The target is the bacterial copper chaperone PCu(A)C.

Target sequence: MKRLLIPATLLTLVACNQPPTPEVPAVVTTTDALCRPTPNGRAMTGCYLTLTASRDDRLVSVSSPVAGEGQIHEMKVANGMMSMAELPDGLPLPAGEAVALQPGGNHIMLMALKQPLAEGEMVSLTLTFEHAPPMGVRAVVGQPPAAGARPAG

Starting minibinder sequence: QSVQRYIDKLDFLAENYTDFIEQNFSDEESIERKKRALREIHRQVRGKLEERKRLGLNDEKELEELIKLFQRQFFNILQQ

The predicted pose of the binder on its target:
């Protein structure tokens, strides 16, 4: 009987050519953009939204004409403290996954606000990504809904 | 003045901590107990910052330690 001449090592390595690698345009879509009001003239606030990237991407920075600075923060437990820590490398956006920036979690922090933010106003945000083009987002100023439900009045 | 930045940071932290309690606990009695404790430590630390502001005491290291105290006190509330 003749031996199989097919070496086992020939097998498999080429199979990783990933036929589904068409160049999907790098695009980010956003929903539910909202910033909290600033009662009493507080010079910082949080902003929240949900982002979905078409390709693996990263939210690198955020800015707004109403603030001196914007940062991307996480809620972090370390050294017996819970702190808000800046994500210096930004926020990962895995392809096709909705990534939520939400109260009590990851969020945008606007600092050195140039004016109070009143409920019902609009705030312009500029989001910058690693791969997708920069985009403008308009956020309403208001209280975020808790998991889509508000206390019944 | 730099003290006001820390007061603003404290108030923002307190707001985010309230949100965190509401999102991560489901028992209403426990939520309300934690929120009451948070309001009390917020008031206490805020009072310390306000006094330093009135006295012109603006040592950044000391102000940061008050923020860290608040952060530790909140973490302790979560363990209850």
């Amino acid at each position: 009987m003749k031996r199989l001449l097919i070496p086992a090592t020939l097998l498999t390595l080429v199979a990783c050519n990933q036929p589904p690698t068409p160049e999907v345009p790098a695009v980010v879509t956003t929903t539910d953009a909202l910033c909290r009001p600033t009662p009493n003239g507080r010079a910082m606030t949080g902003c929240y939204l949900t982002l979905t990237a078409s390709r693996d991407d990263r939210l690198v920075s955020v800015s707004s004409p109403v603030a001196g600075e914007g940062q991307i923060h996480e809620m972090k437990v370390a050294n017996g403290m819970m702190s808000m820590a800046e994500l210096p490398d930004g926020l990962p956006l895995p392809a096709g996954e909705a990534v939520a920036l939400q109260p009590g979690g990851n969020h945008i922090m606007l600092m050195a606000l140039k004016q109070p933010l009143a409920e019902g106003e609009m705030v312009s945000l500029t989001l910058t990504f690693e791969h997708a083009p920069p985009m403008g987002v308009r956020a309403v100023v208001g209280q975020p809904p808790a998991a889509g439900a508000r206390p019944a009045g | 003045q730099s003290v006001q930045r820390y007061i603003d940071k404290l108030d923002f932290l307190a707001e985010n901590y309230t949100d965190f309690i509401e999102q991560n606990f489901s028992d209403e009695e426990s939520i309300e107990r934690k929120k009451r404790a948070l309001r009390e430590i917020h008031r206490q630390v805020r009072g310390k910052l306000e006094e330093r502001k009135r006295l012109g005491l603006n040592d950044e290291k000391e102000l940061e330690e008050l923020i860290k105290l608040f952060q530790r006190q909140f973490f302790n509330i979560l363990q209850q």

All structures and effects on binding described here are computed by a model, not measured.

## Variant 1: N16E

Binder Asn16, on helix 1, rests against the target's Met84. With N16E, the variant scores above the start and becomes the working design. Glu16 forms a salt bridge with target Arg36 and hydrogen bonds to Tyr48 and the Gly104 backbone. A carboxylate probably suits this spot because it finds both positive charge and hydrogen-bond donors there.

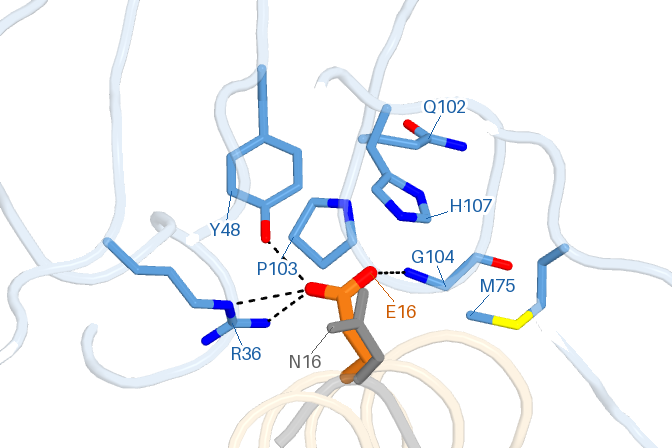
N16E, with the old side chain in gray, the new one in orange, and target residues including Arg36, Tyr48 and Gly104 in blue. These views use one predicted model apiece and draw its polar contacts as dashes; a bond that most other predictions lack is treated as absent in the text.

## Variant 2: D11P

D11P replaces a helix 1 aspartate that only grazes target Arg42. It scores far below the working design. Pro11 makes just as little contact, but nearby binder Asp8 loses its hold on the target's Ala43 backbone and Met44. Proline lacks the amide hydrogen that a helix relies on, so it likely distorts the main binding helix.

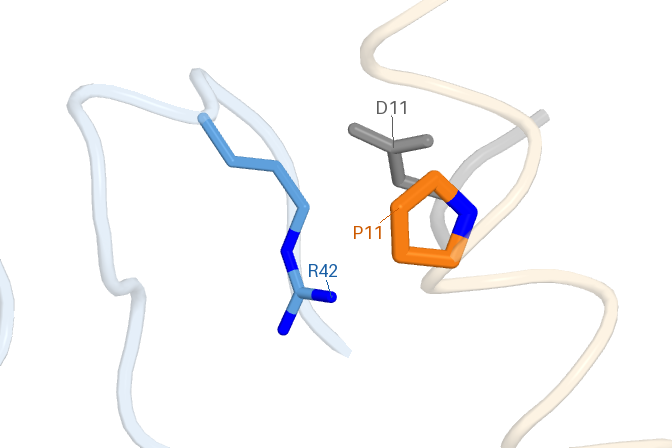
D11P beside target Arg42.

## Variant 3: F20Q

Binder Phe20 lies against target Met82 and Gly104. F20Q scores about level with the working design and is not kept. Glutamine reaches the same residues, which suggests that an aromatic ring is not essential here.

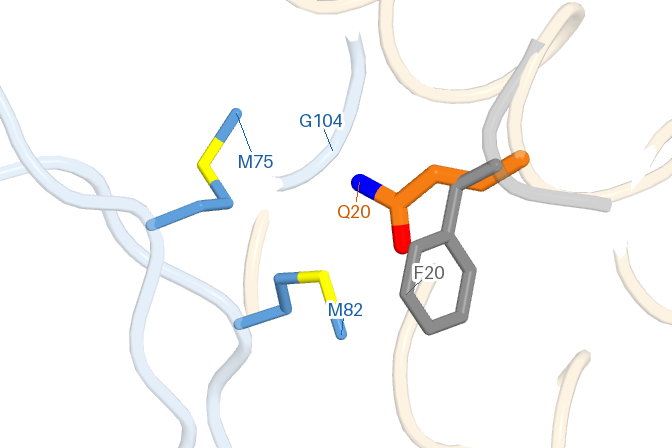
F20Q with target Met75, Met82 and Gly104.

## Variant 4: D8G/E16L

Binder Asp8 contacts target Arg42 and Met44 and hydrogen bonds to the Ala43 backbone, while Glu16 engages target Arg36, Tyr48 and Gly104. D8G/E16L scores far below the working design. Gly8 hardly reaches the target, and Leu16 trades its polar bonds for contact with target Met75 and Met84. Either loss could be responsible, and glycine may also loosen the helix.

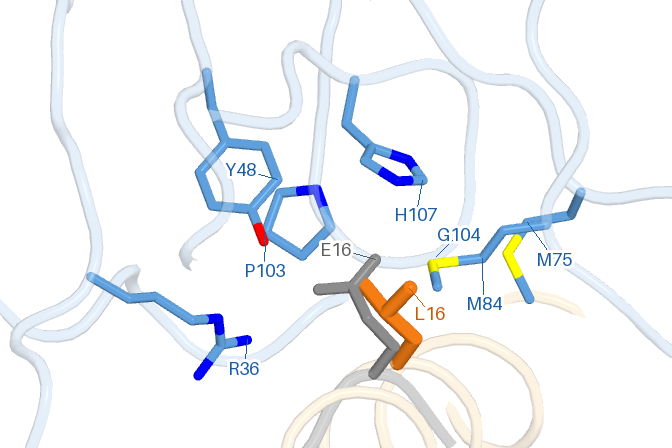
E16L among target Arg36, Tyr48, Met75 and Met84.

## Variant 5: R5W/Q23R

These substitutions sit at opposite ends of helix 1, where Arg5 brushes target Met44 and Gln23 brushes target Pro103. The pair scores above the working design, and both are carried forward. Trp5 settles against target Met44 and Met111, while Arg23 meets target Gln102 and hydrogen bonds to the Pro103 backbone. The larger side chains plausibly extend the interface, though their contributions cannot be separated.

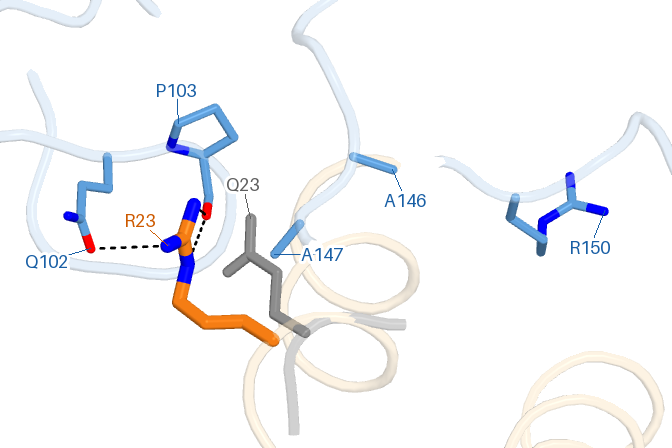
Q23R near target Gln102, Pro103 and Ala147.

## Variant 6: Y17F

Binder Tyr17 touches target Met75 and Met82 and hydrogen bonds to the Met82 backbone. Removing its hydroxyl with Y17F leaves the score essentially unchanged, so tyrosine stays. Phe17 retains the methionine contacts, implying that the hydrogen bond adds little.

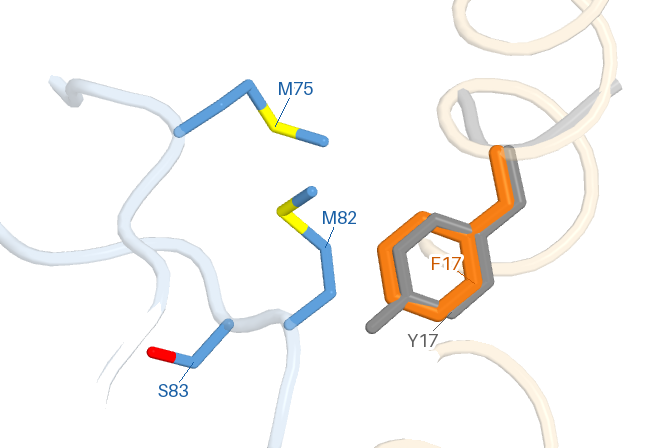
Y17F with target Met75, Met82 and Ser83.

## Variant 7: K68M/F75Y

On binder helix 3, Lys68 touches target Met81, and Phe75 covers target Val77, Gly80 and Met81. K68M/F75Y scores on a par with the working design and is set aside. Both new side chains keep the old partners, so the swaps apparently offer this patch nothing extra.

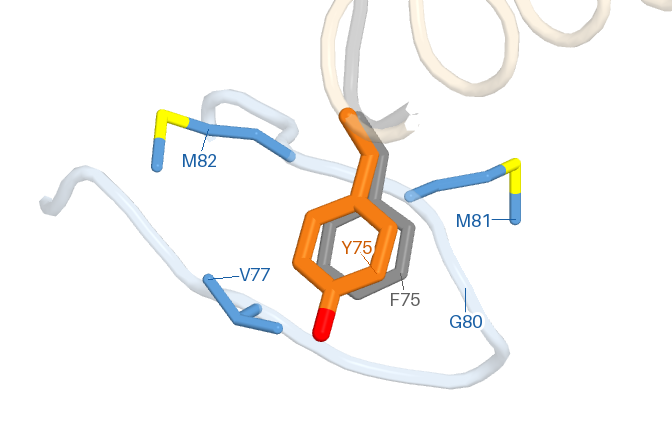
F75Y against target Val77, Gly80 and Met81.

## Variant 8: K9F/R72W

Binder Lys9, on helix 1, leans on target Met44, and Arg72, on helix 3, leans on target Met81. K9F/R72W makes no appreciable difference and is not adopted. Phe9 spreads across target Met44, Met84 and Met109, whereas Trp72 only skims target Gly80 and Met81. Broader contact at one position does not guarantee better predicted binding.

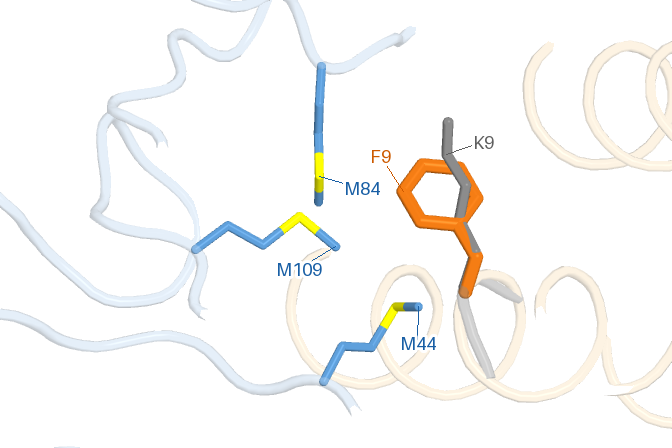
K9F with target Met44, Met84 and Met109.

## Variant 9: K9F/R23M

Here K9F, beside target Met44, is paired with a substitution of binder Arg23, which contacts target Gln102 and the Pro103 backbone. The variant roughly ties with the working design, which is retained. Phe9 touches target Met44 and Met109, and Met23 lies along target Gln102, Gly104 and Ala147 without the hydrogen bond. Each change may be neutral, or the two may cancel.

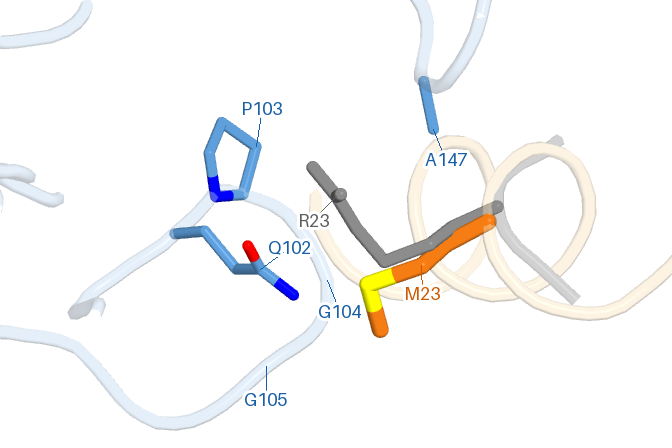
R23M near target Gln102, Gly104 and Ala147.

## Variant 10: E32P

Binder Glu32, on helix 2, has no lasting contact with the target. E32P scores about the same as the working design and is not kept. Pro32 also stays off the interface, so any local distortion probably spares the binding surface.

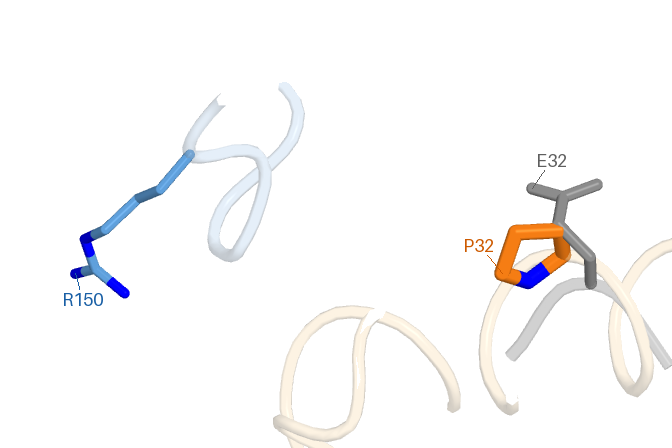
E32P, shown with target Arg150.

## Variant 11: E16R/F74D

Binder Glu16 pairs with target Arg36, and Phe74, on helix 3, rests on target Met82. E16R/F74D scores below the working design. Arg16 still hydrogen bonds to target Tyr48 but brings positive charge close to Arg36 and Arg42. Asp74 puts a carboxylate against nonpolar target Met82. Both look like chemical mismatches, and either could account for the drop.

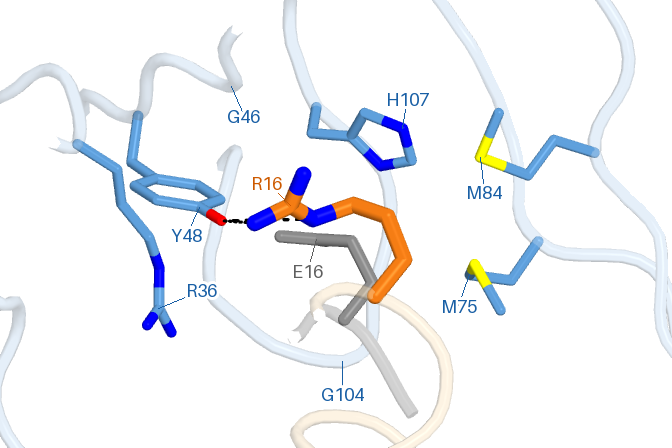
E16R among target Arg36, Tyr48, Met84 and His107.

## Variant 12: D8L/R72Q

This pair replaces binder Asp8, which bonds to the target's Ala43 backbone, and binder Arg72, which touches target Met81. It scores below the working design. Leu8 contacts target Asn40 and Arg42 but gives up Met44 and the hydrogen bond, while Gln72 makes only glancing contact. The missing bond is a plausible cause, though it is not tested alone.

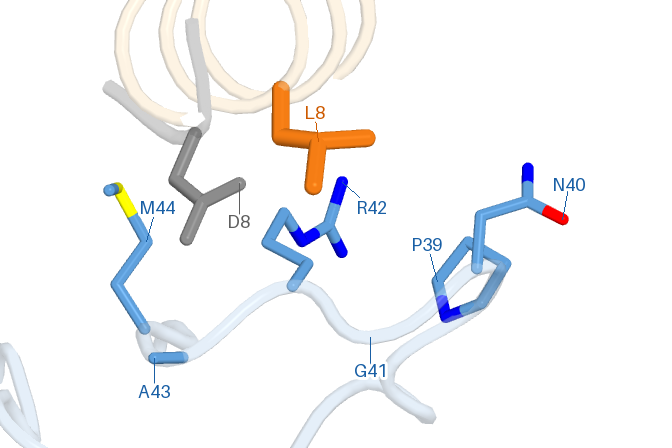
D8L beside target Asn40, Arg42, Ala43 and Met44.

## Variant 13: R72W

R72W by itself changes the helix 3 arginine that lies on target Met81. The score holds steady, and Arg72 stays. Trp72 scarcely reaches target Gly80 and Met81, so close contact here seems dispensable. That points toward D8L as the likelier problem in variant 12.

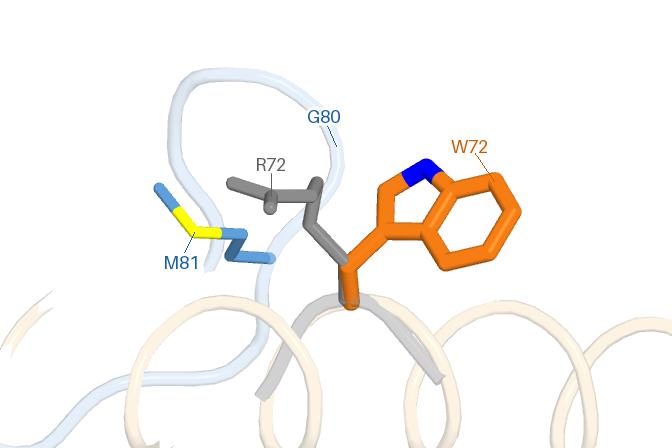
R72W with target Gly80 and Met81.

## Variant 14: K9Y/D19A

Binder Lys9 touches target Met44, while Asp19 forms a salt bridge with target Arg36 and touches Pro103. K9Y/D19A scores above the working design and takes its place. Tyr9 covers target Met44, Met84 and Met109, and Ala19 keeps the Pro103 contact without the salt bridge. Binder Glu15 also gains a backbone hydrogen bond with target Arg36.

Aromatic rings generally sit well against methionines, but phenylalanine reaches the same ones in variant 8 with no net gain. The benefit could come from the tyrosine hydroxyl, from alanine's preference for helices, or from both.

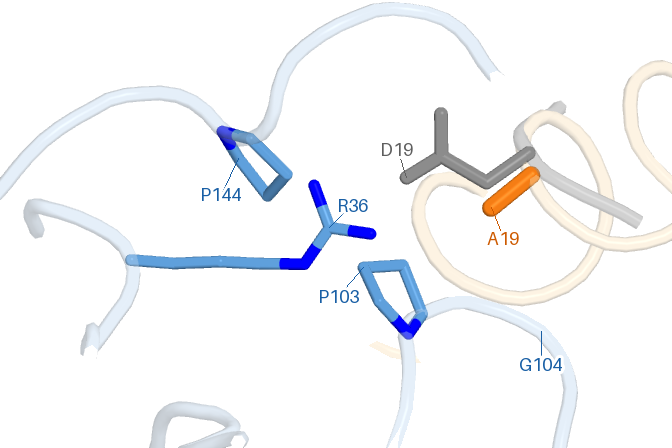
D19A near target Arg36 and Pro103.

## Variant 15: F12T/Y17R

Binder Phe12 nestles among target Arg36, Met44, Thr45, Gly46, Met84, His107 and Met109, and Tyr17 lies on target Met75 and Met82. With F12T/Y17R, the variant scores below the working design. Thr12 reaches only Met109, whereas Arg17 preserves the tyrosine's contacts. Lost nonpolar coverage at position 12 is a likely cause, although a new charge beside methionines may also hurt.

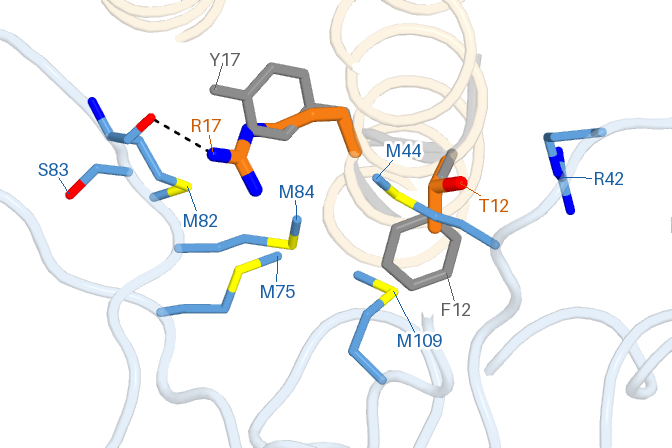
F12T/Y17R with target Met44, Met75, Met82 and Met109.

## Variant 16: F12L/R23D

F12L alters the same broadly contacting ring, and R23D replaces a binder arginine that now hydrogen bonds to target Gln102 and touches Ala147. Together they score level with the working design, and neither is kept. Leu12 contacts target Arg42, Met44, Thr45 and Met109, while Asp23 is largely disengaged. A smaller hydrophobic residue seems adequate at position 12, and position 23 appears permissive.

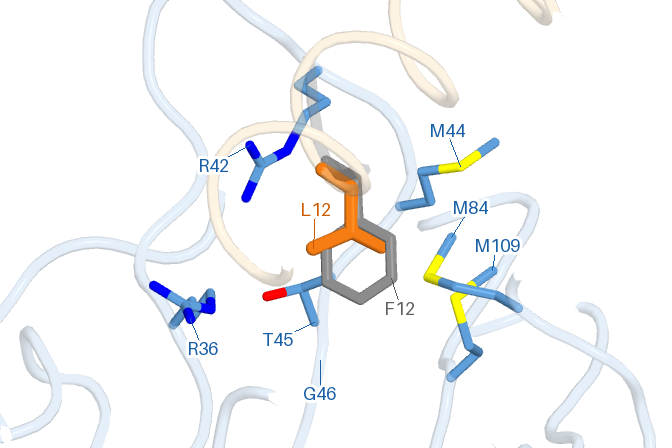
F12L among target Arg42, Met44, Thr45 and Met109.

## Variant 17: E16R

E16R alone reverses the charge of the binder glutamate bonded to target Arg36, Tyr48 and Gly104. This variant scores far below the working design. Arg16 keeps a hydrogen bond to Tyr48 and touches target Met75, Met84 and His107, but it now faces Arg36 with a like charge. Binder Glu15 also loses its backbone hydrogen bond with that arginine. Repulsion is the simplest explanation.

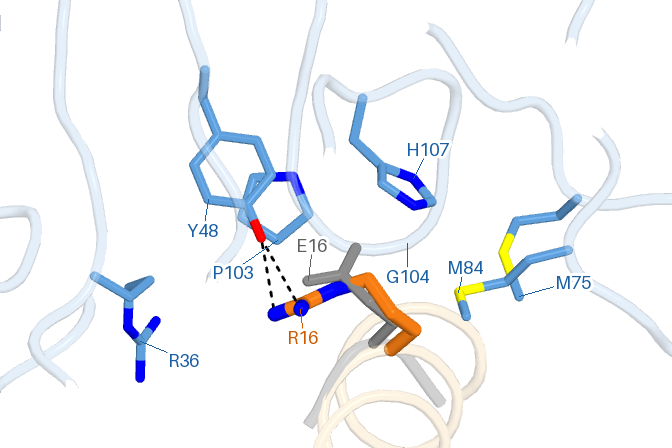
E16R with target Arg36, Tyr48 and Gly104.

## Variant 18: D8I/F20L

Binder Asp8 bonds to the target's Ala43 backbone, and Phe20 sits against target Met82 and Gly104. The score for D8I/F20L falls below that of the working design. Ile8 still touches target Arg42 and Met44 but loses the hydrogen bond, while Leu20 keeps the ring's partners and adds target Met75. Since position 20 tolerates glutamine, suspicion falls mainly on D8I.

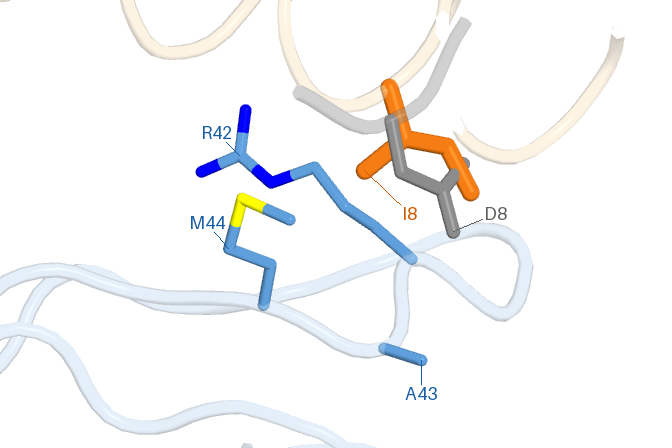
D8I beside target Arg42, Ala43 and Met44.

## Variant 19: F12V/L63P

Binder Phe12 covers the patch around target Met44, Met84 and Met109, while Leu63, on helix 3, makes no regular target contact. F12V/L63P scores about even with the working design and is not adopted. Val12 still reaches those methionines, which may be enough, and Pro63 remains off the interface. Binder Glu16 loses its salt bridge to target Arg36, and the contacts do not explain why this costs nothing overall.

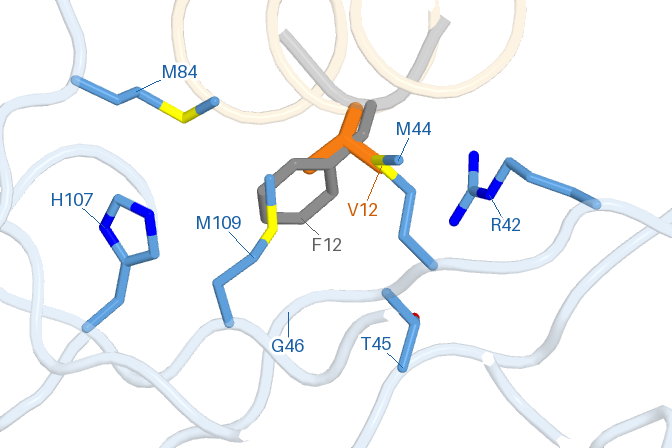
F12V with target Arg42, Met44, Met84 and Met109.

## What the predictions favor

The best design is variant 14, which carries R5W/K9Y/N16E/D19A/Q23R. It scores far above the start, and its interface is predicted with confidence.

Final sequence: QSVQWYIDYLDFLAEEYTAFIERNFSDEESIERKKRALREIHRQVRGKLEERKRLGLNDEKELEELIKLFQRQFFNILQQ

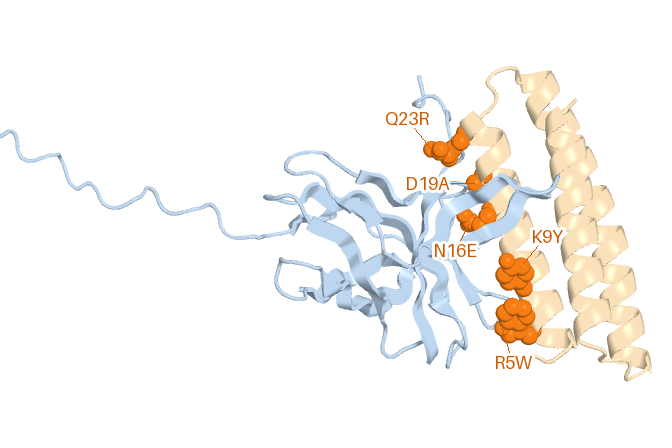
The final complex, with the target in pale blue, the binder in pale orange and side chains that differ from the start as orange spheres.

Binder helix 1 carries most of the modelled interface. The clearest preference is for glutamate at position 16, facing target Arg36, Tyr48 and the Gly104 backbone. Aspartate at position 8, bonded to the target's Ala43 backbone, also looks important: every variant that replaces it scores lower, though each carries a second substitution.

Around these polar anchors, the predictions favor covering the target's methionines. Binder position 12 appears to need a hydrophobic side chain, with phenylalanine, leucine and valine all tolerated, and position 17 accepts tyrosine or phenylalanine. Trp5 with Arg23, and Tyr9 with Ala19, are favored as pairs. Helix 3 covers target Met81 and Met82, and its positions 68, 72 and 75 allow some variation, as do 20 and 23 on helix 1.

The predictions argue against positive charge at binder position 16 and proline in the middle of helix 1, although proline is tolerated off the interface at 32 and 63. Less certainly, they also disfavor losing the hydrogen bond at position 8, or facing the target's methionines with a small polar residue at 12 or a charge at 17 or 74.